# Designing a minibinder against an archaeal TIR domain

How can a small protein hold on to a surface that mixes exposed backbone, oily patches and charges of both signs? That is the problem posed by this site on a TIR domain-containing protein from Methanomassiliicoccales. Any polar group buried there gives up its water and needs a new partner.

Target sequence: MGSNVFVSYKYNDRNVRKIGDKLDTTCRDYVDEIQEILKDRKTYYFCGEEDGEDLSDLDDDTIAGKLADKMFYTSLTIVLISSNMRVPLQRERDQWIPWEISYSLREKTRSSGNSGINAVLAVVIPDINGSYSFAIKESGDVRTICTDRFFNIIGRNMFNHKKIDKFLTTDGHYNGPISYIPIVKWSDFKSNPEKYLKEAESRRVHSDDYNLVKKIDPSW

Starting binder, 94 residues: MKYLDGDGKIIEAFELPNGIYYPILMSDDGMVNWFHLFYYDPETDEEYEISSIISYVNSSDEERKKEVLEEFKELAEERVKEFLKLVEKYEESR

Here is the predicted structure of the unmutated complex.
């Protein structure tokens, strides 16, 4: 008993901070770091890519089927947010990362059984300068989340607790699980990965408490 | 450019040669602010949500919340300008 984890990320994305001495670091290297982190946590299991199938020549229905086969047995999705993840003027409905998030948020049924919705955790990868400010800006008491640097399917599952007002403290702070999809900087995730994985799983267990946005809107 | 607040809606549309852009700003008592920029292409009859930002202020001070909302409006205007420059470059490259 552990949770099987799927990682959604942009293939061959080089707009990320270098790891160690590796000059050609990509988003995949951060996926590899997650795999090592999960190995140390006997309660989480990475569900990674199998040997070598190049999906670039396959039609969309075949790709969707292969992704669904892999993800059906997972219960948690980590989406890596990089500065180049979202391409401006390109529809979300035509992209696989938004599809993977949408699939994660659905209950799935197959002849082999049922799979509930996944927990989803958004992890922001530092850019080439080591900055997170393209996605998360912090200035004193203000936090700004630039949801246009990732996908609307992710942003529309933030601040979406059905009873969000009960988490408003008397000093004007929201305290508690107000968003179904929590967002965390890579540096914080790496320093305490179990904290954030457990938070995402707790929200999944209480998924009925959220106004979930499961489908990609045609206007996205 | 006009913005929508949490108690009402103010919608401003921009007209460009290649489409209509309209910003929507919503504010929940100045604590959580949302910006969305939509673009409508009349030639294809398609609508896009092309920009979105959320801000959250950790304050109970009403004057601070007003300041944050005004700063957020300025950020939203910068995003509109960024998008308009992108469109201009795209049209020039054609």

All structures and outcomes here are computed, not measured, with each effect inferred by comparing how well the predicted interfaces rate.

At the start, the binder's fourth strand pairs with the target's backbone from Asp141 to Asp148. Beside it, a binder loop reaches the target's Gly172 and Tyr174, and a binder helix meets the target's Pro88, Leu89 and Arg149. Each round changes the running best, initially this design.

## E46R + E47N + V68Y

What happens when two strand glutamates and a helix valine change together? The variant ranks far worse, and the model cannot place it reliably. In the starting binder, Glu46 forms a salt bridge with the target's Arg91, Glu47 hydrogen-bonds to that arginine through its backbone, and Val68 rests against the target's Val142. Charge repulsion at 46 or crowding at 68 could be responsible, but neither is tested alone.

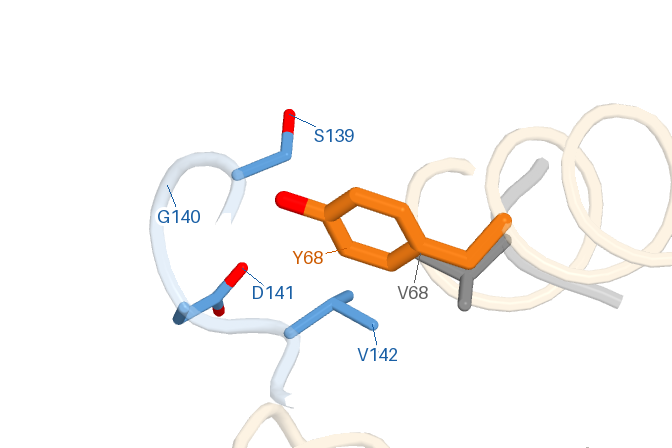
V68Y near the target's Asp141 and Val142, with the old side chain gray, the new one orange and target residues blue. Each close-up shows one of several predicted models, with close polar atoms joined by dashes; the description keeps to bonds found in a majority of the models.

## M31Q

How does an amide compare with methionine in this binder loop? Glutamine is expected to enhance affinity greatly. Met31 lies against the target's Gly172 and Tyr174. Gln31 keeps the tyrosine contact, reaches the target's Leu168 and hydrogen-bonds to the backbone of Gly172. A side chain of similar length with a polar tip probably suits this spot because it can both fill space and satisfy exposed backbone. M31Q joins the running best.

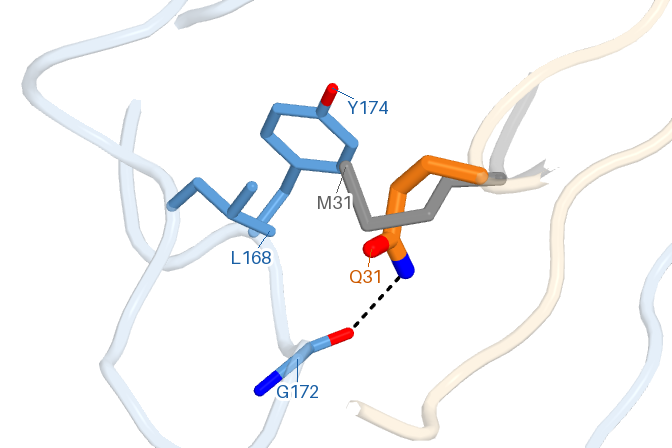
M31Q with the target's Leu168, Gly172 and Tyr174.

## G6P + Y48R + F83Y

What follows from a loop proline, a strand arginine and a helix tyrosine? The combination is computed to be favorable. The binder's Tyr48 leans on the target's Leu89 and Arg91, whereas Arg48 hydrogen-bonds to the backbone of the target's Leu89 and Ser219, despite the like charge of Arg91. The binder's Phe83 touches the target's Pro88 and Asp148, while Tyr83 hydrogen-bonds to the target's Arg86. Neither residue at position 6 makes a lasting contact.

The new hydrogen bonds may outweigh a few lost elsewhere, though no single change can take the credit. All three are carried forward.

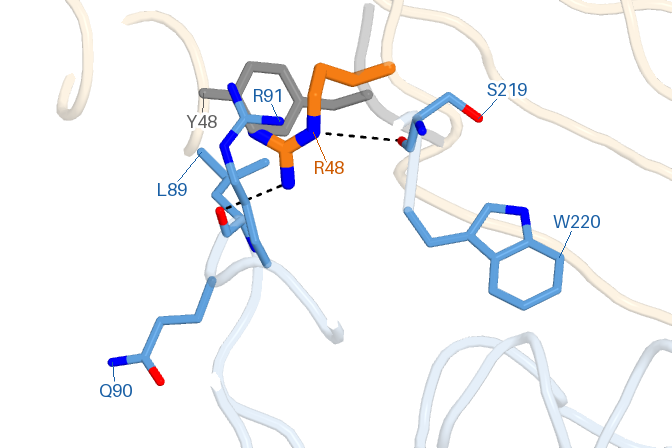
Y48R with the target's Leu89, Arg91 and Ser219.

## S52A + S59A + L75E

What do two alanines and a new helix charge do? This is expected to be a much weaker binder. Ala52 and Ala59 preserve the binder's backbone bonds, but Ala52 lacks the hydroxyl that bonds to the target's Thr147. Glu75 gains a salt bridge to the target's Lys137, which Leu75 only grazes. The missing hydroxyl may matter, or the glutamate may disturb the binder's own packing.

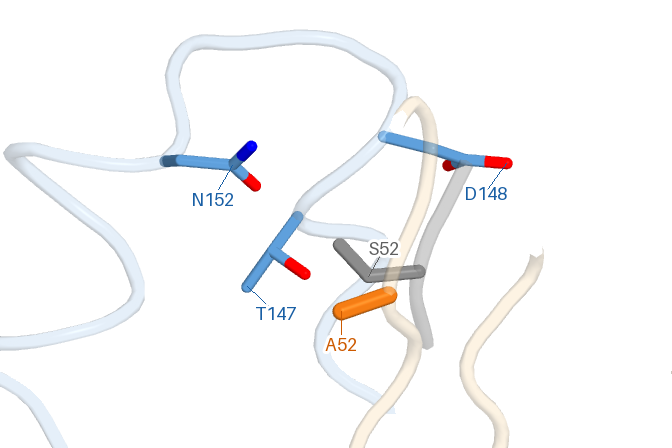
S52A with the target's Thr147, Asp148 and Asn152.

## R79K

Are arginine and lysine interchangeable on the binder's helix? Lysine ranks worse. Both form a salt bridge with the target's Asp148, but Arg79 also lies against the target's Arg149. Lys79 loses that contact, and although it avoids nearby like charges, the binder's Arg48 and Ile50 lose contacts too. Arginine's broad, flat tip probably supplies a fit that charge alone cannot.

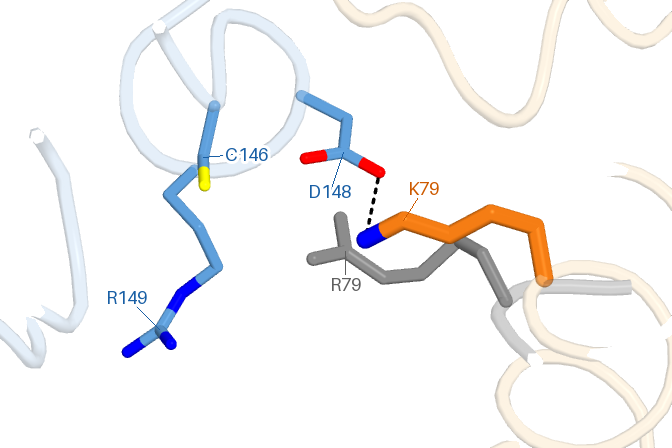
R79K with the target's Cys146, Asp148 and Arg149.

## D5E + R48Q + S51D

How does the binder fare with more negative net charge? These changes are expected to reduce affinity sharply. The binder's Gln48 touches the target's Leu89, Arg91 and Trp220, exchanging arginine's hydrogen bonds for one to the backbone of the target's Gln90. The binder's Ser51 hydrogen-bonds to the target's Asp148, whereas Asp51 brings a like charge beside it. That repulsion is a plausible cause, though not isolated. Position 5 stays clear of the target.

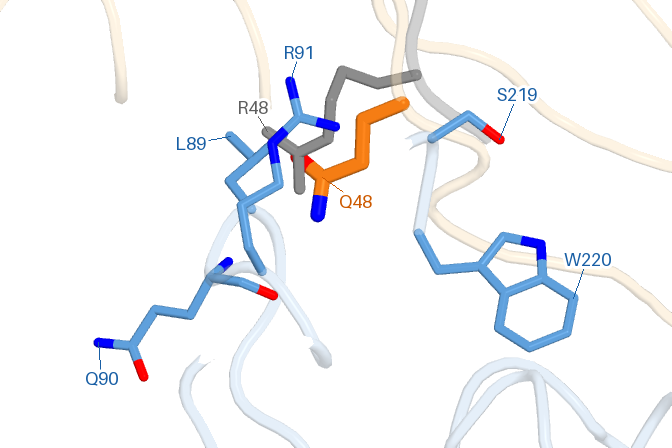
R48Q with the target's Leu89, Gln90, Arg91 and Trp220.

## V57A

How much does it matter if one strand valine shrinks? The change is computed to be strongly unfavorable. The binder's Val57 sits against the target's Asp141 and Val142, while Ala57 only brushes Asp141 and Gly172. The binder's Ser55 also loses its hydrogen bond to the target's Thr144. Valine's branched side chain favors a strand and covers nonpolar surface, so it likely secures this end of the pairing.

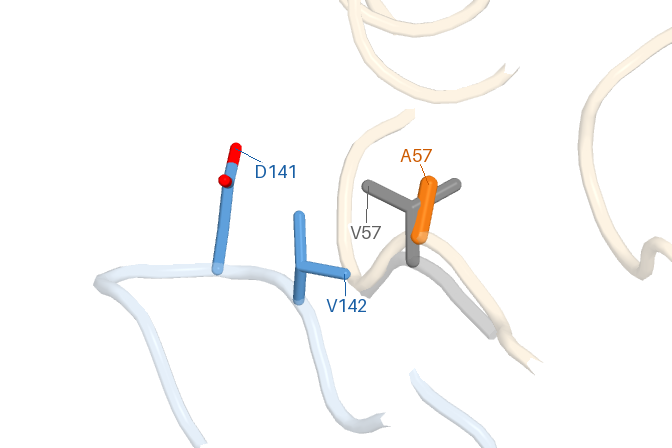
V57A with the target's Asp141 and Val142.

## D7N + I54V + V87T

Do three conservative changes make a difference? Together they rank far worse. Val54 keeps the binder's backbone bond to the target's Ile145 but loses isoleucine's contacts with the target's Thr147 and Phe159. Asn7 gives up only marginal contacts, and Thr87 skims the target's Leu89 as valine does. The space left at 54 is the likeliest explanation, although the other changes may contribute.

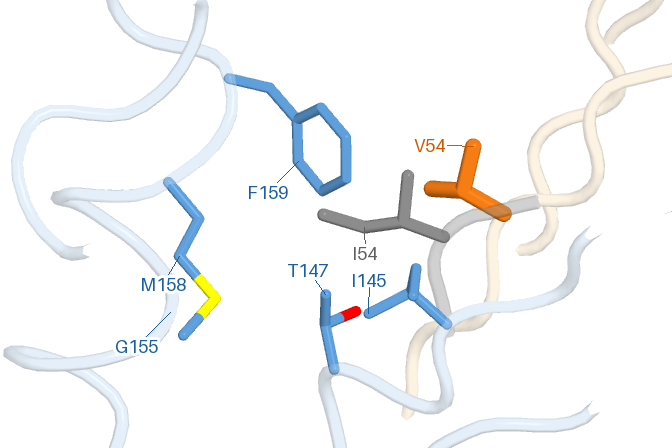
I54V with the target's Ile145, Thr147 and Phe159.

## H36D

What does an aspartate do near the target's Arg156? It is expected to make a much weaker binder. His36, on the binder's third strand, only grazes that arginine, and Asp36 forms no salt bridge or other steady contact. The contacts do not explain a loss this large.

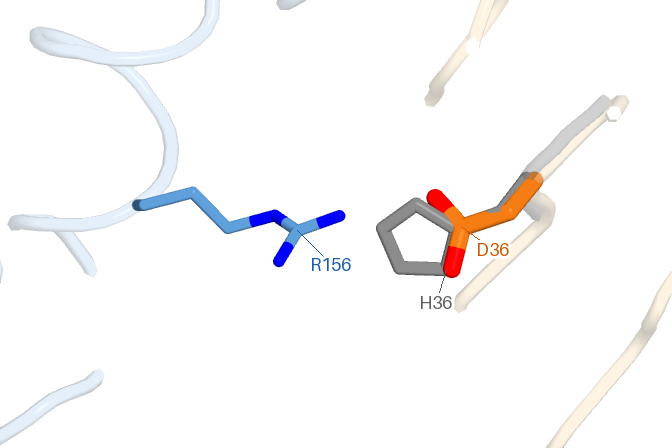
H36D with the target's Arg156.

## E46K + E49D + I54K

What comes of two lysines and a shorter acid on the binder's fourth strand? The set is computed to be highly unfavorable. Lys46 loses the salt bridge to the target's Arg91. Asp49 loses both the salt bridge to the target's Arg156 and the backbone bond to its Ser219. Lys54 still touches the target's Phe159 but leaves Thr147, and brings a charge to an oily patch. Any of these could be costly.

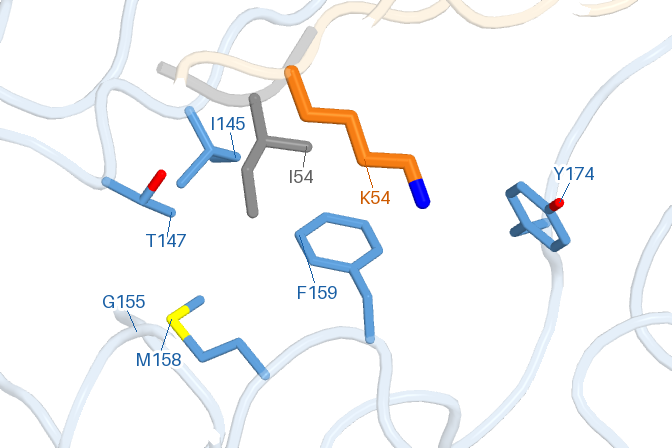
I54K with the target's Ile145, Thr147, Phe159 and Tyr174.

## V87M

What does a longer side chain do on this part of the binder's helix? The design ranks about the same. Met87 settles against the target's Leu89, which Val87 scarcely reaches. Perhaps the added contact only offsets the cost of ordering a flexible side chain. The running best keeps valine.

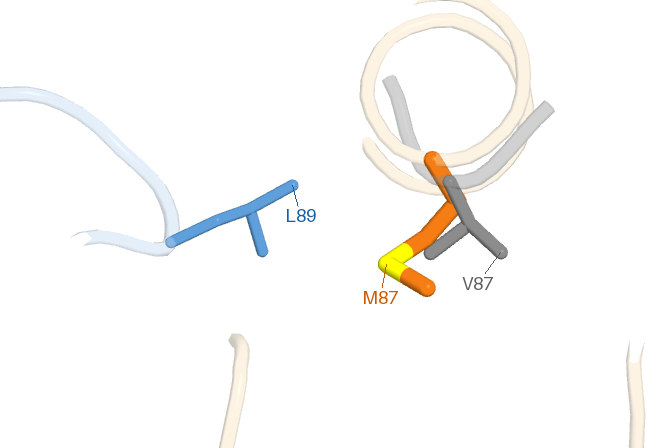
V87M with the target's Leu89.

## R48K + Y56F + R79P

How does the binder respond when two arginines and a tyrosine are replaced? Affinity is expected to drop steeply. Lys48 still touches the target's Arg91 but makes neither of arginine's bonds to the target's backbone. Phe56 keeps the strand pairing and the contact with the target's Phe159, yet loses side-chain contact with the target's Arg143. Pro79 abandons the salt bridge to the target's Asp148 and may also distort the binder's helix.

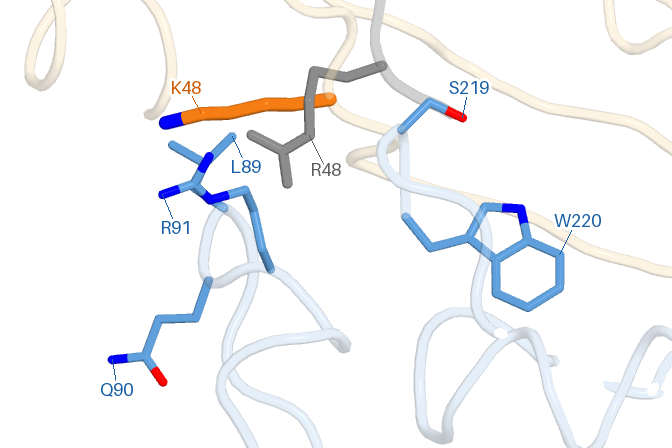
R48K with the target's Leu89, Arg91 and Ser219.

## Y56F + R79V + L86I

What is the effect of three more hydrophobic side chains? The variant ranks far worse. This time the binder's Phe56 touches the target's Tyr174 and Ile178 as well as Phe159, and the binder's Ile86 adds the target's Leu89 to its contact with Pro88. Val79, however, can form no salt bridge and hardly reaches the target's Asp148. Losing arginine may outweigh the added packing, in keeping with R79K.

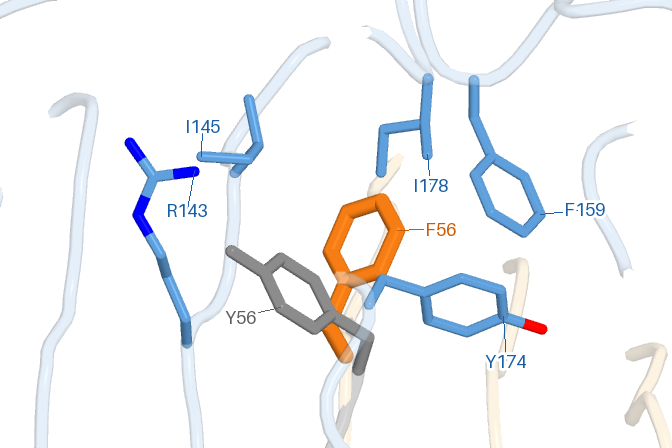
Y56F with the target's Arg143, Phe159, Tyr174 and Ile178.

## E46I + S51D + L75F

What if a strand acid moves from 46 to 51 and a helix leucine grows? The result is computed to be very unfavorable, and no dependable binding arrangement emerges. Chemically, the binder's Ile46 cannot replace the salt bridge to the target's Arg91, and Asp51 would again face the target's Asp148. The role of Phe75, where leucine just skirts the target, is unclear.

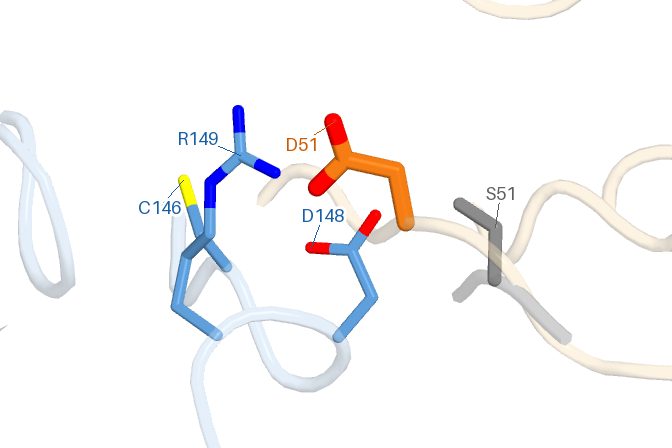
S51D, with the variant laid onto the earlier design's pose, beside the target's Cys146, Asp148 and Arg149.

## R48K + R64N + R79Q

What happens when three binder arginines change at once? A far weaker binder is expected, and its position on the target is uncertain. In the running best, Arg48 bonds to the target's backbone, while Arg64 and Arg79 form salt bridges with the target's Asp141 and Asp148. Neutral amides cannot make those bridges, which may explain the loss, although the three effects cannot be separated.

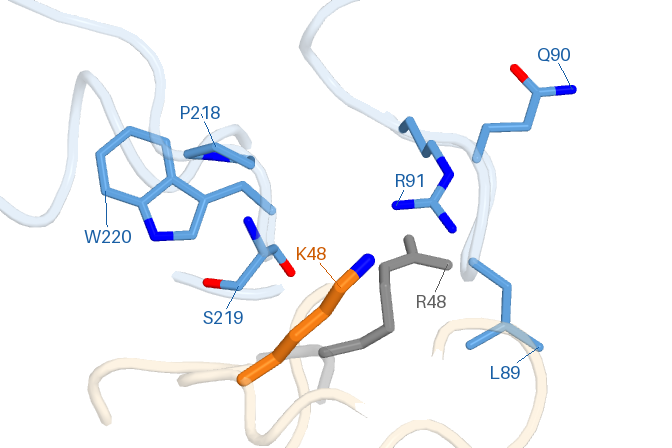
R48K, with the variant laid onto the earlier design's pose, beside the target's Leu89, Arg91 and Ser219.

## Q31M

With the later changes in place, does the choice at binder position 31 still matter? Returning to methionine is expected to reduce affinity. Met31 touches the target's Gly172 without hydrogen-bonding to it, and the binder's Arg48 and Ser55 also lose hydrogen bonds. This supports the inference that glutamine's polar tip helps seat the loop.

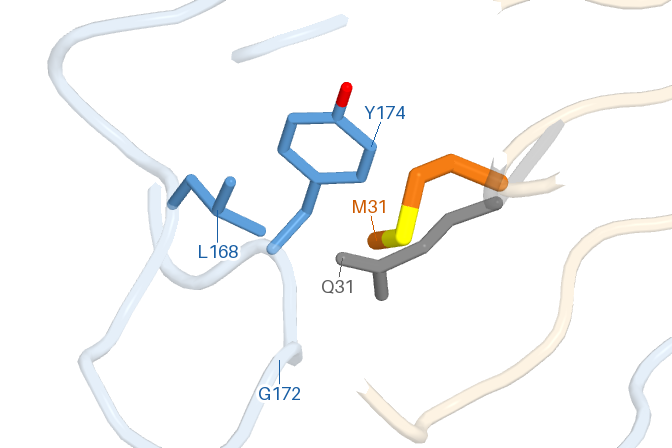
Q31M with the target's Leu168, Gly172 and Tyr174.

## Q31M + V32I + R48F

How does methionine fare alongside two other nonpolar changes? The trio ranks worse. The binder's Met31 meets the target's Leu168 and Tyr174 but again lacks the bond to Gly172. Ile32 touches the target's Phe159 and Tyr174, just as valine does. Phe48 trades hydrogen bonds for broad contact with the target's Leu89, Gln90, Arg91 and Trp220. Since Q31M is unfavorable alone, the other two changes need not be harmful.

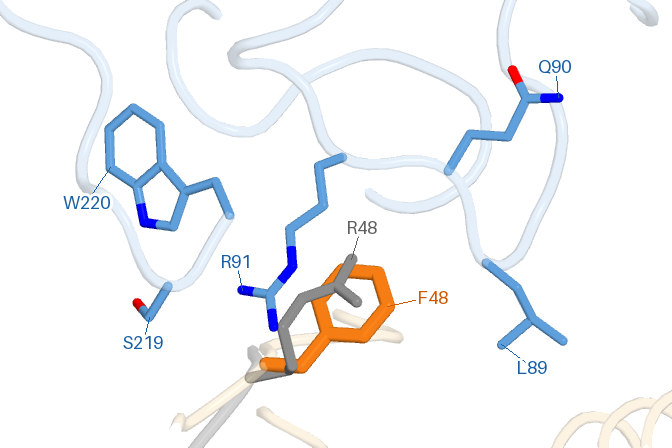
R48F with the target's Leu89, Gln90, Arg91 and Trp220.

## What this target wants from a binder

The overall best design carries G6P + M31Q + Y48R + F83Y. It ranks far better than the start, and its interface is predicted with confidence.

Final sequence: MKYLDPDGKIIEAFELPNGIYYPILMSDDGQVNWFHLFYYDPETDEEREISSIISYVNSSDEERKKEVLEEFKELAEERVKEYLKLVEKYEESR

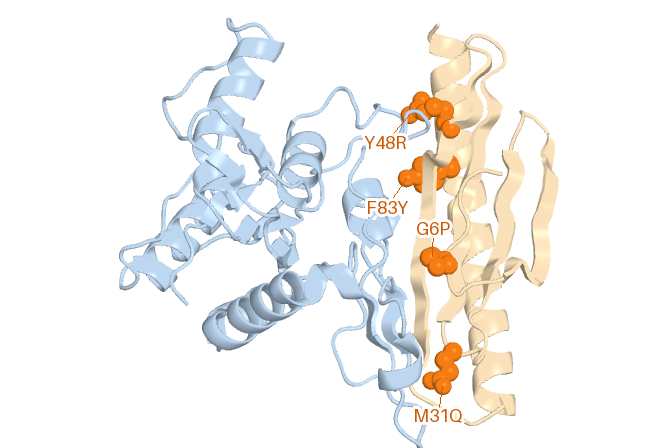
The whole final complex, with the target pale blue, the binder pale orange and side chains that differ from the start as orange spheres.

The predictions favor a binder strand paired with the target's exposed backbone and backed by well-fitting nonpolar side chains: Ile54 against the target's Phe159 and Val57 against its Val142. The binder's Val32 and Tyr56 also cover Phe159.

Single changes give the clearest guidance, favoring glutamine at binder position 31 for the target's Gly172 backbone, valine at 57, arginine at 79 for the target's Asp148 and Arg149, and, for unclear reasons, histidine over aspartate at 36.

Combined changes more tentatively support the binder's Arg48 and Tyr83 as hydrogen-bonding partners, and its small hydroxyls at Ser51 and Ser52. They also favor matched charges, with the binder's Glu46, Glu49 and Arg64 facing the target's Arg91, Arg156 and Asp141, respectively.

The predictions argue against shrinking the strand's nonpolar side chains, putting a charge at 54, placing an acid beside the target's Asp148, or giving up existing salt bridges. Extra hydrophobic contact at the edge, as at binder position 87, brings no computed gain.